# Fitting a minibinder to a putative transcriptional regulator

A tyrosine stands out on one helix of our target, a putative transcriptional regulator. It is the only aromatic residue in a site otherwise made of charged and polar side chains and a short glycine-alanine-serine loop. Facing it is an 83-residue minibinder.

Target sequence: MNNTIREIIKNKNLKTIEVIRKVGVAKSYFYDVMNGASIPSLQIARRISDELEVPLDELFPEETFETRN

Starting binder: SKKEKLKLLKKLFKKILKEDSFPEHKELASDIFYDVVPDDDIESQKKFANLIKAAKKPSPEGRKETKKLLIELIDIVDKKINQ

In silico complex, binder last:
């Protein structure tokens, strides 16, 4: 799965470990997502979007997350 | 230290290769890998992600790819130890 997480972190001069801490997920899980080895839940994808201040469709342009109540 | 963690990772990858046991050790291997391999080492990061994906495949092709990627990752780690 292609995503723009790594590029956004680099471009905003952020520290990956601080992003992980603020999103509130395990370090290995975040890297799995960032490297395209796992697809995150909608909830986690939104947390990443909020923390990085980038719309979800720009972070995960090839993914459609279903919205559920 | 970083070098000690690299040696541990090499040993763990060799154990995983011998035992075909990546799922049992994935979390420990990931924790060490992401601690010692820089985010901008794209080739190494991509190869580890491919290992994770290959290990999820229950086919002979998946097992073959898993072993190939482990051998390549062991070589990468060994080179980092000897720098």
């Amino acid at each position: 799965m292609n995503n723009t997480i790594r590029e956004i972190i680099k471009n905003k001069n952020l520290k990956t470990i601080e992003v992980i801490r603020k999103v509130g997920v395990a370090k290995s899980y975040f890297y799995d997502v960032m490297n395209g080895a796992s697809i995150p839940s909608l909830q986690i994808a939104r947390r990443i979007s909020d923390e990085l201040e980038v719309p979800l469709d720009e972070l995960f342009p090839e993914e459609t997350f279903e919205t559920r109540n | 230290s970083k070098k000690e963690k690299l040696k541990l990772l090499k040993k763990l990858f060799k154990k995983i290769l011998k035992e075909d046991s990546f799922p049992e050790h994935k979390e420990l291997a990931s924790d060490i890998f992401y601690d010692v391999v820089p985010d901008d080492d794209i080739e190494s990061q991509k190869k580890f992600a491919n290992l994770i994906k290959a290990a999820k495949k229950p086919s002979p092709e998946g097992r073959k790819e898993t072993k190939k990627l482990l051998i390549e990752l062991i070589d990468i780690v060994d080179k980092k130890i000897n720098q």

The structures and effects on binding described here are a computational model's estimates, and none has been measured.

At the start, the binder's second helix lays Tyr34 against target Tyr31, while its Lys26 and Asp31 form salt bridges with target Asp32 and Lys27, respectively. Binder Asp39 reaches the same tyrosine from a loop, and the third helix runs past target Arg6, Asn35 and Ala37. Each round makes one or two substitutions in the parent, meaning the best binder so far.

## Round 1: Phe48Lys

Q: How does Phe48Lys affect binding to the target?

A: Predicted binding is about the same. Phe48, on the binder's third helix, has no stable contact with the target, and lysine only grazes target Asp32. Binder Lys26 meanwhile loses its salt bridge to that aspartate, so the added charge seems to bring no net benefit. The parent stays.

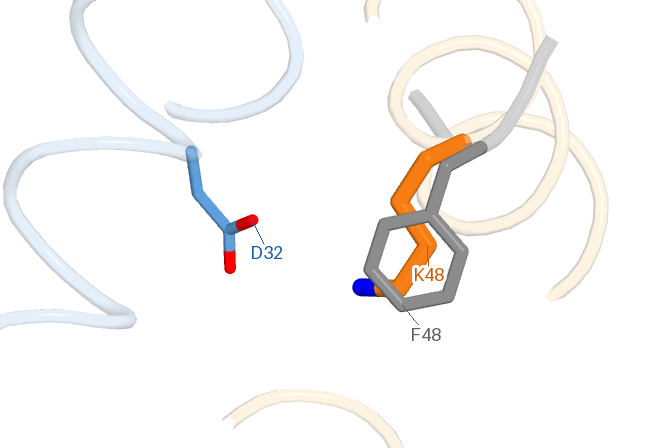
Phe48Lys near target Asp32, with the old side chain in gray, the new one in orange and the target residue in blue. Only one of the repeated predictions is pictured each time, with dashes for its possible hydrogen bonds; the text goes by what most predictions agree on, which may be fewer bonds.

## Round 2: Asp39Asn/Lys53Arg

Q: Does Asp39Asn/Lys53Arg improve complementarity at the interface?

A: No, modelled binding worsens, and the pair is dropped. Binder Asp39 hydrogen-bonds to target Thr16 and Tyr31 and makes a backbone hydrogen bond with target Arg6, while binder Lys53 rests against target Ala37. The variant cannot be placed reliably. Neutralising a well-connected carboxylate is a plausible cause, but this round cannot separate the substitutions.

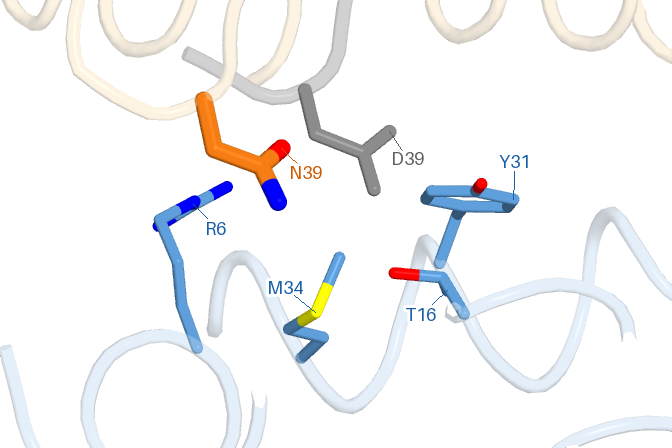
Asp39Asn with target Arg6, Thr16, Tyr31 and Met34.

## Round 3: Ala49Leu/Lys53Gly

Q: Is Ala49Leu/Lys53Gly likely to hurt the interaction?

A: Yes, it is predicted to hurt badly, so the parent stands. Binder Ala49 and Lys53 lie against target Asn35 and Ala37, respectively, and no convincing complex emerges once both change. Leucine may crowd the surface, while glycine removes a side chain and tends to loosen helices. Either could be responsible.

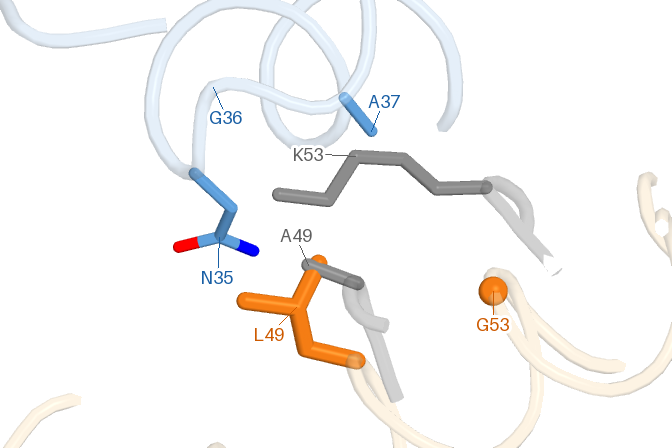
Ala49Leu/Lys53Gly beside target Asn35, Gly36 and Ala37.

## Round 4: Ile42Arg

Q: Does Ile42Arg strengthen binding?

A: No, binding is expected to weaken, and the substitution is discarded. Binder Ile42 sits against target Arg6. An arginine here would put like charges side by side, though repulsion remains an inference because the variant's position on the target is uncertain.

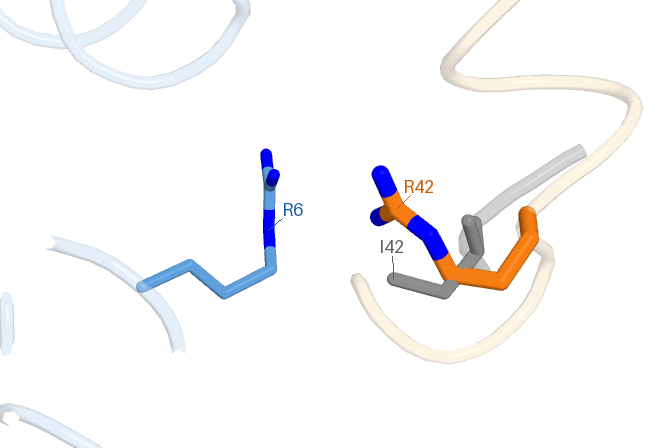
Ile42Arg next to target Arg6.

## Round 5: Tyr34Lys

Q: What does Tyr34Lys do to binding?

A: Predicted binding suffers greatly. Binder Tyr34 presses against target Ser28 and Tyr31 and hydrogen-bonds to target Asp32. Lysine could in principle pair with that aspartate, yet no dependable arrangement appears. A thin, flexible chain probably cannot replace the ring's broad surface. Tyrosine stays.

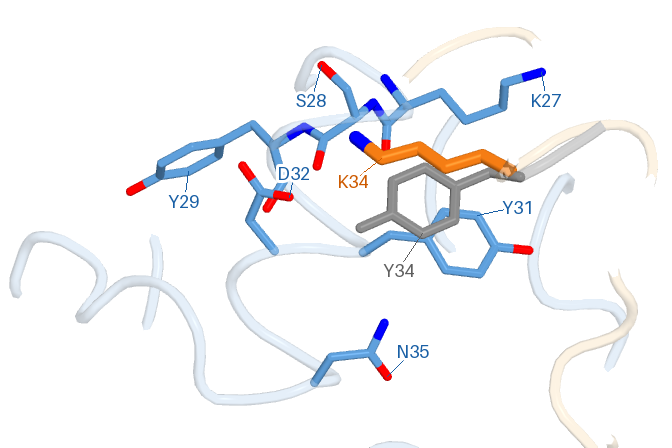
Tyr34Lys, overlaid on the parent's pose, with target residues including Ser28, Tyr31 and Asp32.

## Round 6: Asp31Glu/Lys53Arg

Q: Does Asp31Glu/Lys53Arg make the surfaces fit better?

A: No, computed binding is essentially unchanged, and neither substitution is kept. Lengthening binder Asp31 costs its salt bridge to target Lys27. Binder Arg53 still touches target Ala37 and adds a hydrogen bond to the backbone of target Gly36, so gain and loss may cancel. Arginine's acceptability here also points to Asp39Asn as the likelier problem in round 2.

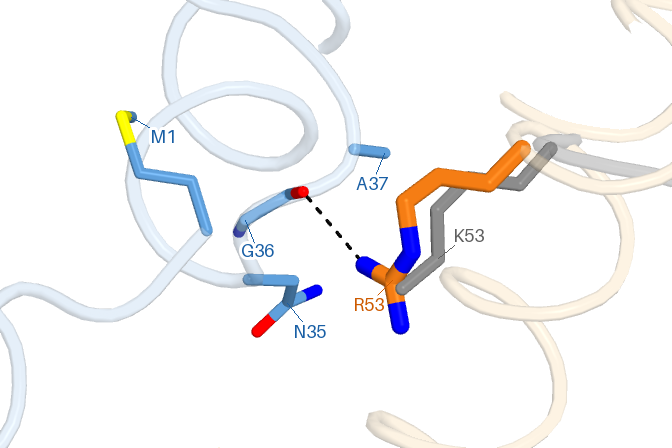
Lys53Arg with target Met1, Asn35, Gly36 and Ala37.

## Round 7: Tyr34Phe

Q: Should we expect Tyr34Phe to harm the interaction?

A: No, the modelled interaction stays much the same. Removing the hydroxyl removes the hydrogen bond to target Asp32, but the ring still meets target Ser28 and Tyr31. Together with round 5, this suggests that the ring matters more than the hydroxyl in this parent, which is retained.

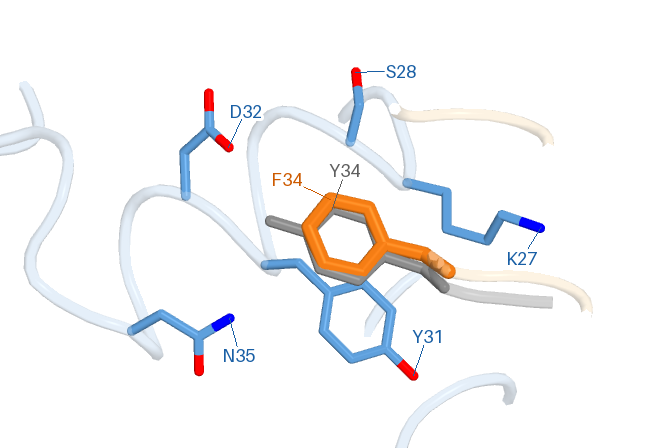
Tyr34Phe among target Lys27, Ser28, Tyr31, Asp32 and Asn35.

## Round 8: Leu28Glu

Q: Does Leu28Glu tighten the binder's hold?

A: No, predicted binding stays about level. Position 28 is on the binder's second helix, but neither leucine nor glutamate makes a lasting contact with the target, which may be why so large a chemical change matters so little. The parent is unchanged.

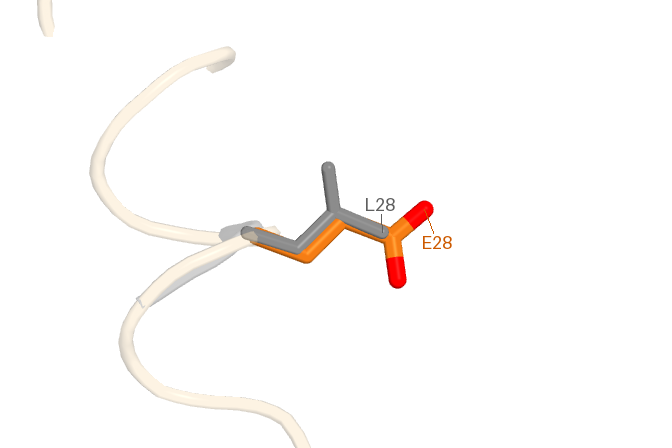
Leu28Glu, with no target residue near enough to be drawn.

## Round 9: Lys26Glu/Ala49Arg

Q: What is the effect of Lys26Glu/Ala49Arg on binding?

A: Binding is predicted to suffer severely, and the pair is rejected. Binder Lys26 pairs with target Asp32, so glutamate would turn attraction into repulsion. Arginine also brings a long side chain to where binder Ala49 meets target Asn35. Both are plausible liabilities, but there is no trustworthy complex to inspect.

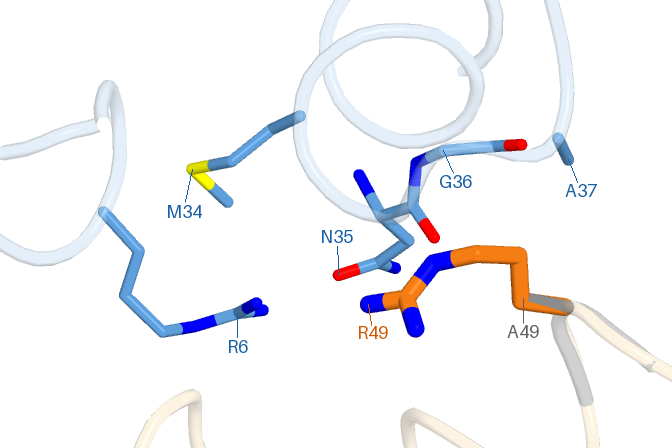
Ala49Arg, overlaid on the parent's pose, with target Arg6, Met34, Asn35, Gly36 and Ala37.

## Round 10: Ser30His

Q: Does Ser30His improve the match with the target?

A: No, expected binding hardly moves, so serine stays. Binder Ser30 only brushes target Ser28, whereas histidine hydrogen-bonds to target Asp32. Its neighbours rearrange: binder Asp31 gains a hydrogen bond to target Ser28 as binder Glu27 loses one, and binder Asp35 pairs with target Lys27 as binder Lys26 loses its bridge to target Asp32. The exchanges appear to balance.

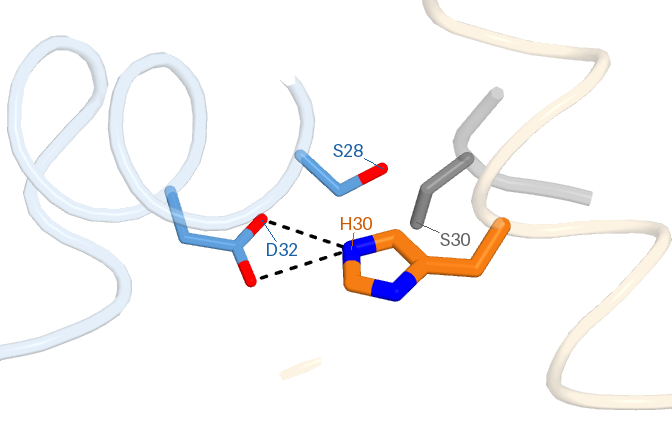
Ser30His with target Ser28 and Asp32.

## Round 11: Leu28Glu/Ile52Val

Q: Is Leu28Glu/Ile52Val likely to hurt binding?

A: No, it is predicted to help a great deal, and this becomes the parent. Binder Glu28 still has no stable target partner. On the third helix, Val52 lies against target Ala37 as isoleucine did, while binder Tyr34 loses its packing with target Ser28 and its hydrogen bond to target Asp32.

Leu28Glu alone is neutral in round 8, which points to Ile52Val, by itself or in combination. A shorter side chain may seat the helix more comfortably against the target's loop, but the contacts do not explain so large a gain.

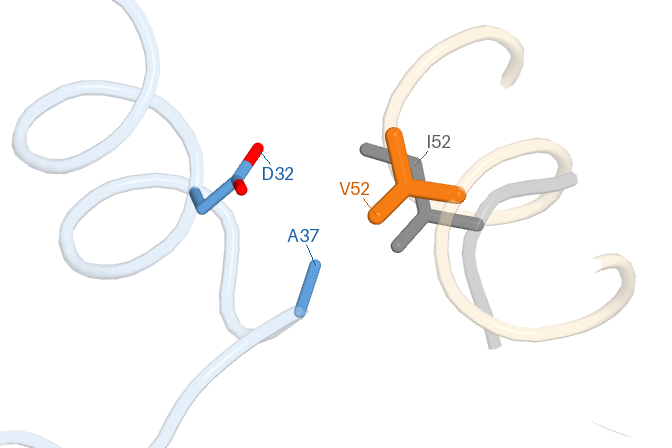
Ile52Val with target Asp32 and Ala37.

## Round 12: Lys56Arg

Q: Does Lys56Arg strengthen binding to the target?

A: Yes, predicted binding is stronger, and Arg56 is carried forward. Both residues reach from the binder's third helix to hydrogen-bond with the backbone of target Ala37 and with target Ser38. Since the partners are the same, the advantage may lie in geometry: arginine's flat guanidinium group offers hydrogen-bond donors over a wider span.

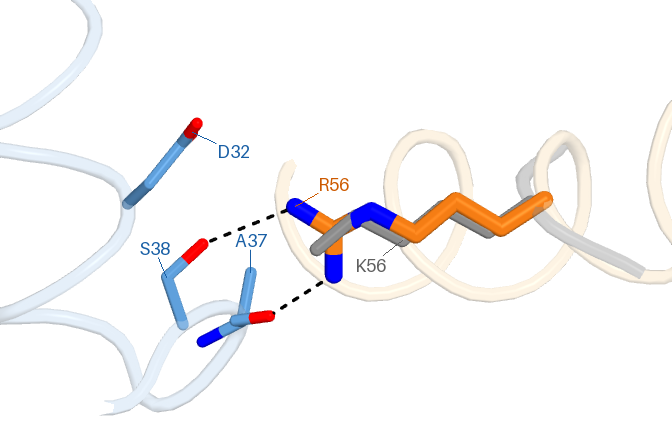
Lys56Arg with target Asp32, Ala37 and Ser38.

## Round 13: Ala49Ile

Q: How does binding respond to Ala49Ile?

A: Modelled binding suffers, so alanine stays. Isoleucine keeps the contact with target Asn35 and extends to target Ala37, and binder Arg56 gains a salt bridge to target Asp32. However, binder Val52 loses its packing against that target alanine. Bulk at position 49 seems to displace a useful neighbour, consistent with the setbacks of the pairs containing leucine or arginine here.

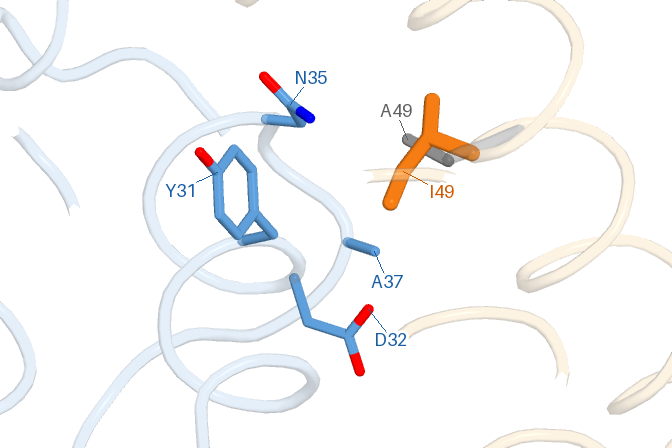
Ala49Ile with target Tyr31, Asp32, Asn35 and Ala37.

## Round 14: Glu27His

Q: Does Glu27His make the interface more complementary?

A: No, computed binding worsens, and the parent stands. Binder Glu27 only skims target Ser28, and histidine finds no lasting partner. Next door, binder Lys26 loses the hydrogen bond it makes to that serine in the current parent, so the cost may be indirect.

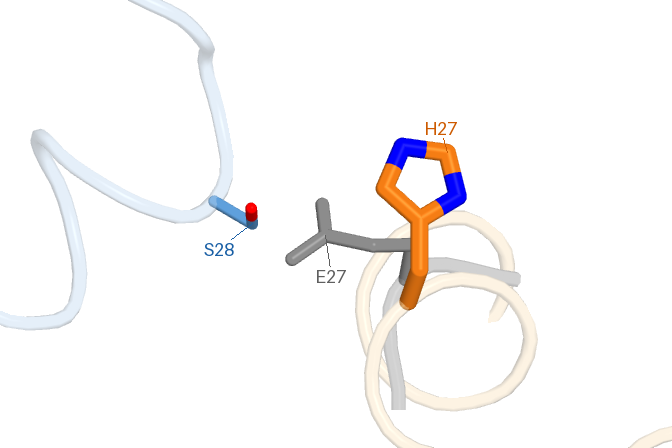
Glu27His near target Ser28.

## Round 15: Ile42Val

Q: Is Ile42Val likely to damage the interaction?

A: No, it is expected to help, and Val42 joins the parent. Valine preserves the contact with target Arg6, and binder Gln45 gains a hydrogen bond to the same arginine. Trimming a carbon may make room for that bond. With round 4, this suggests that position 42 suits a compact, uncharged side chain.

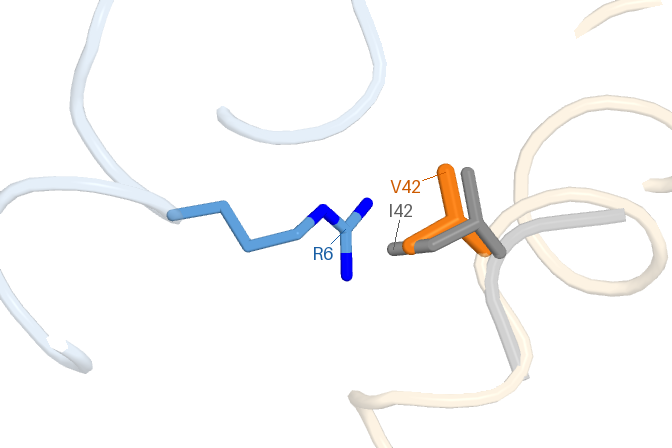
Ile42Val beside target Arg6.

## Round 16: Lys26His/Lys53His

Q: Does Lys26His/Lys53His give stronger binding?

A: No, predicted binding is far weaker, and both lysines stay. Binder Lys26 hydrogen-bonds to target Ser28 and forms a salt bridge with target Asp32, whereas His26 offers only a hydrogen bond to the aspartate. Binder His53 loses touch with target Ala37, and binder Glu27 replaces Ser30 in bonding to target Ser28. Shorter and mostly neutral, histidine probably lacks lysine's reach and charge, though the loss cannot be assigned to either position.

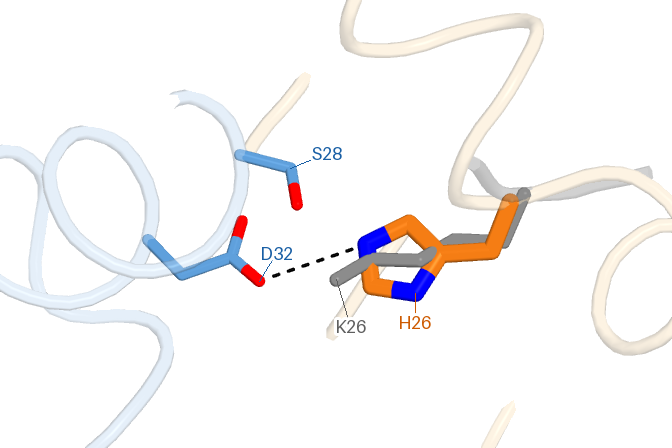
Lys26His with target Ser28 and Asp32.

## Round 17: Glu27Asp/Tyr34Phe

Q: What effect does Glu27Asp/Tyr34Phe have on binding?

A: Modelled binding falls sharply, and the pair is dropped. Binder Asp27 loses glutamate's faint contact with target Ser28. Binder Phe34 still meets target Tyr31 but lacks the hydrogen bond that tyrosine now makes to target Asn35. Elsewhere, binder Asp35 loses its salt bridge to target Lys27, and binder Val42 and Gln45 let go of target Arg6.

Tyr34Phe is neutral in round 7, but the hydroxyl has a different partner there. It may matter more now, or the shorter acid may be the problem, or both.

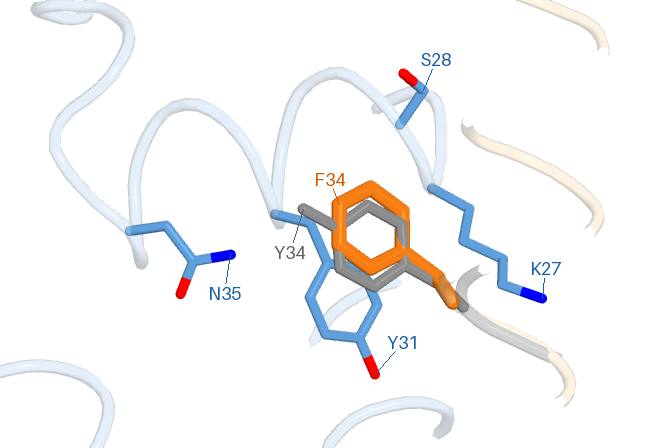
Tyr34Phe with target Lys27, Ser28, Tyr31 and Asn35.

## Round 18: Asp35Trp/Arg56Met

Q: Does Asp35Trp/Arg56Met improve the fit at the interface?

A: No, binding is predicted to be much worse, so the parent remains. Tryptophan trades the salt bridge to target Lys27 for a glancing touch, and methionine cannot reproduce arginine's hydrogen bonds to target Ala37 and Ser38. Binder Asp31 also loses its bridge to target Lys27, while binder Glu27 takes over from Lys26 and Ser30 at target Ser28. Hydrophobic side chains seem poorly matched to these polar partners, although neither substitution is tested alone.

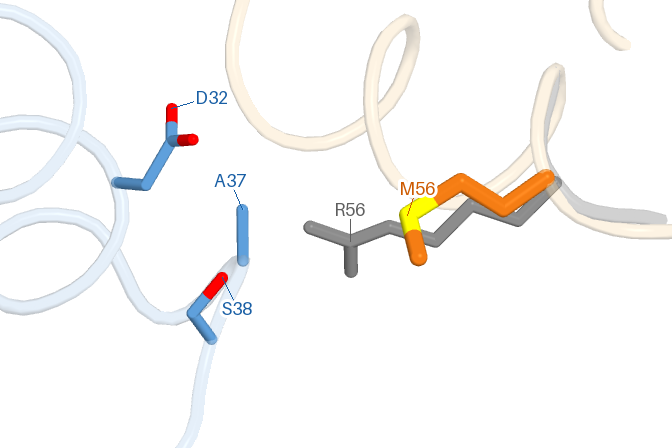
Arg56Met with target Asp32, Ala37 and Ser38.

## Round 19: Ser30Leu

Q: Is Ser30Leu likely to weaken the interaction?

A: Yes, the predicted loss is large, and serine is kept. Binder Ser30 hydrogen-bonds to target Ser28 in this parent, and the leucine variant finds no reliable position on the target. Histidine is tolerated in round 10, albeit in an earlier parent, so leucine's inability to hydrogen-bond may matter more than its size.

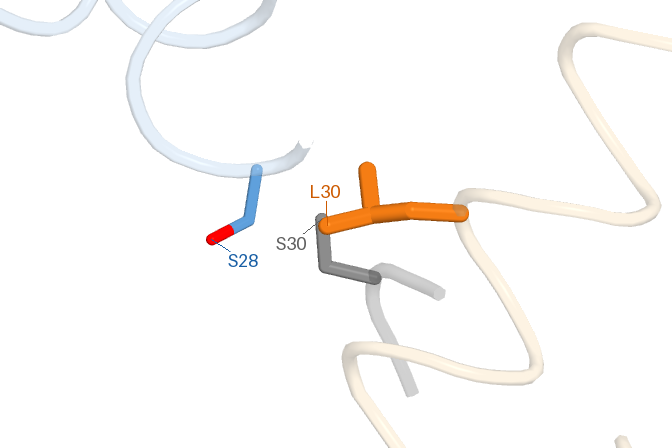
Ser30Leu beside target Ser28.

## What this target wants from a binder

The best design comes from round 15 and carries Leu28Glu/Ile42Val/Ile52Val/Lys56Arg. It is predicted to bind far better than the start, with a confidently modelled interface.

Final binder: SKKEKLKLLKKLFKKILKEDSFPEHKEEASDIFYDVVPDDDVESQKKFANLVKAARKPSPEGRKETKKLLIELIDIVDKKINQ

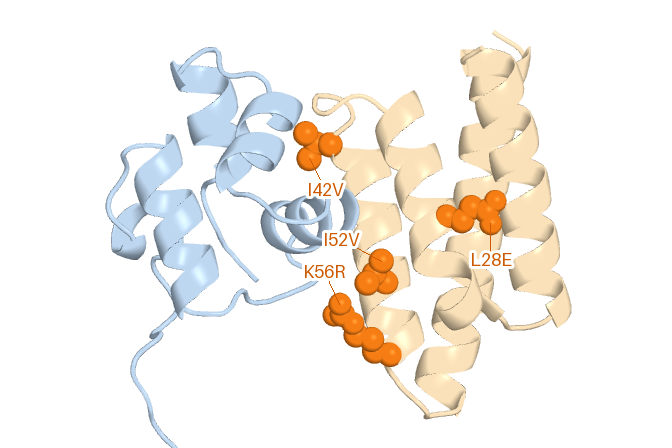
The whole final complex, with the target in pale blue, the binder in pale orange and side chains that differ from the start as orange spheres.

Around target Tyr31, the predictions favour an aromatic ring at binder position 34, with tyrosine the safer choice, and an aspartate at 39 to hydrogen-bond with target Thr16 and Tyr31. Binder Gln45, never varied, also lies against that tyrosine and links target Arg6 and Asn35.

Along the binder's second helix, they favour matched charges and hydrogen bonds: Lys26 for target Asp32, Ser30 for target Ser28, and the binder's Asp31 and Asp35 for target Lys27. Binder Glu27 appears worth keeping despite its slight contact.

On the third helix, they favour compact nonpolar residues at Val42, Ala49 and Val52, followed by long, positively charged side chains at 53 and 56 that reach the target's loop, with arginine preferred at 56.

The predictions argue against bulk at binder position 49, a positive charge facing target Arg6, and hydrophobic replacements for the polar contacts. On this surface, the modelled gains accompany conservative changes to residues that already touch the target.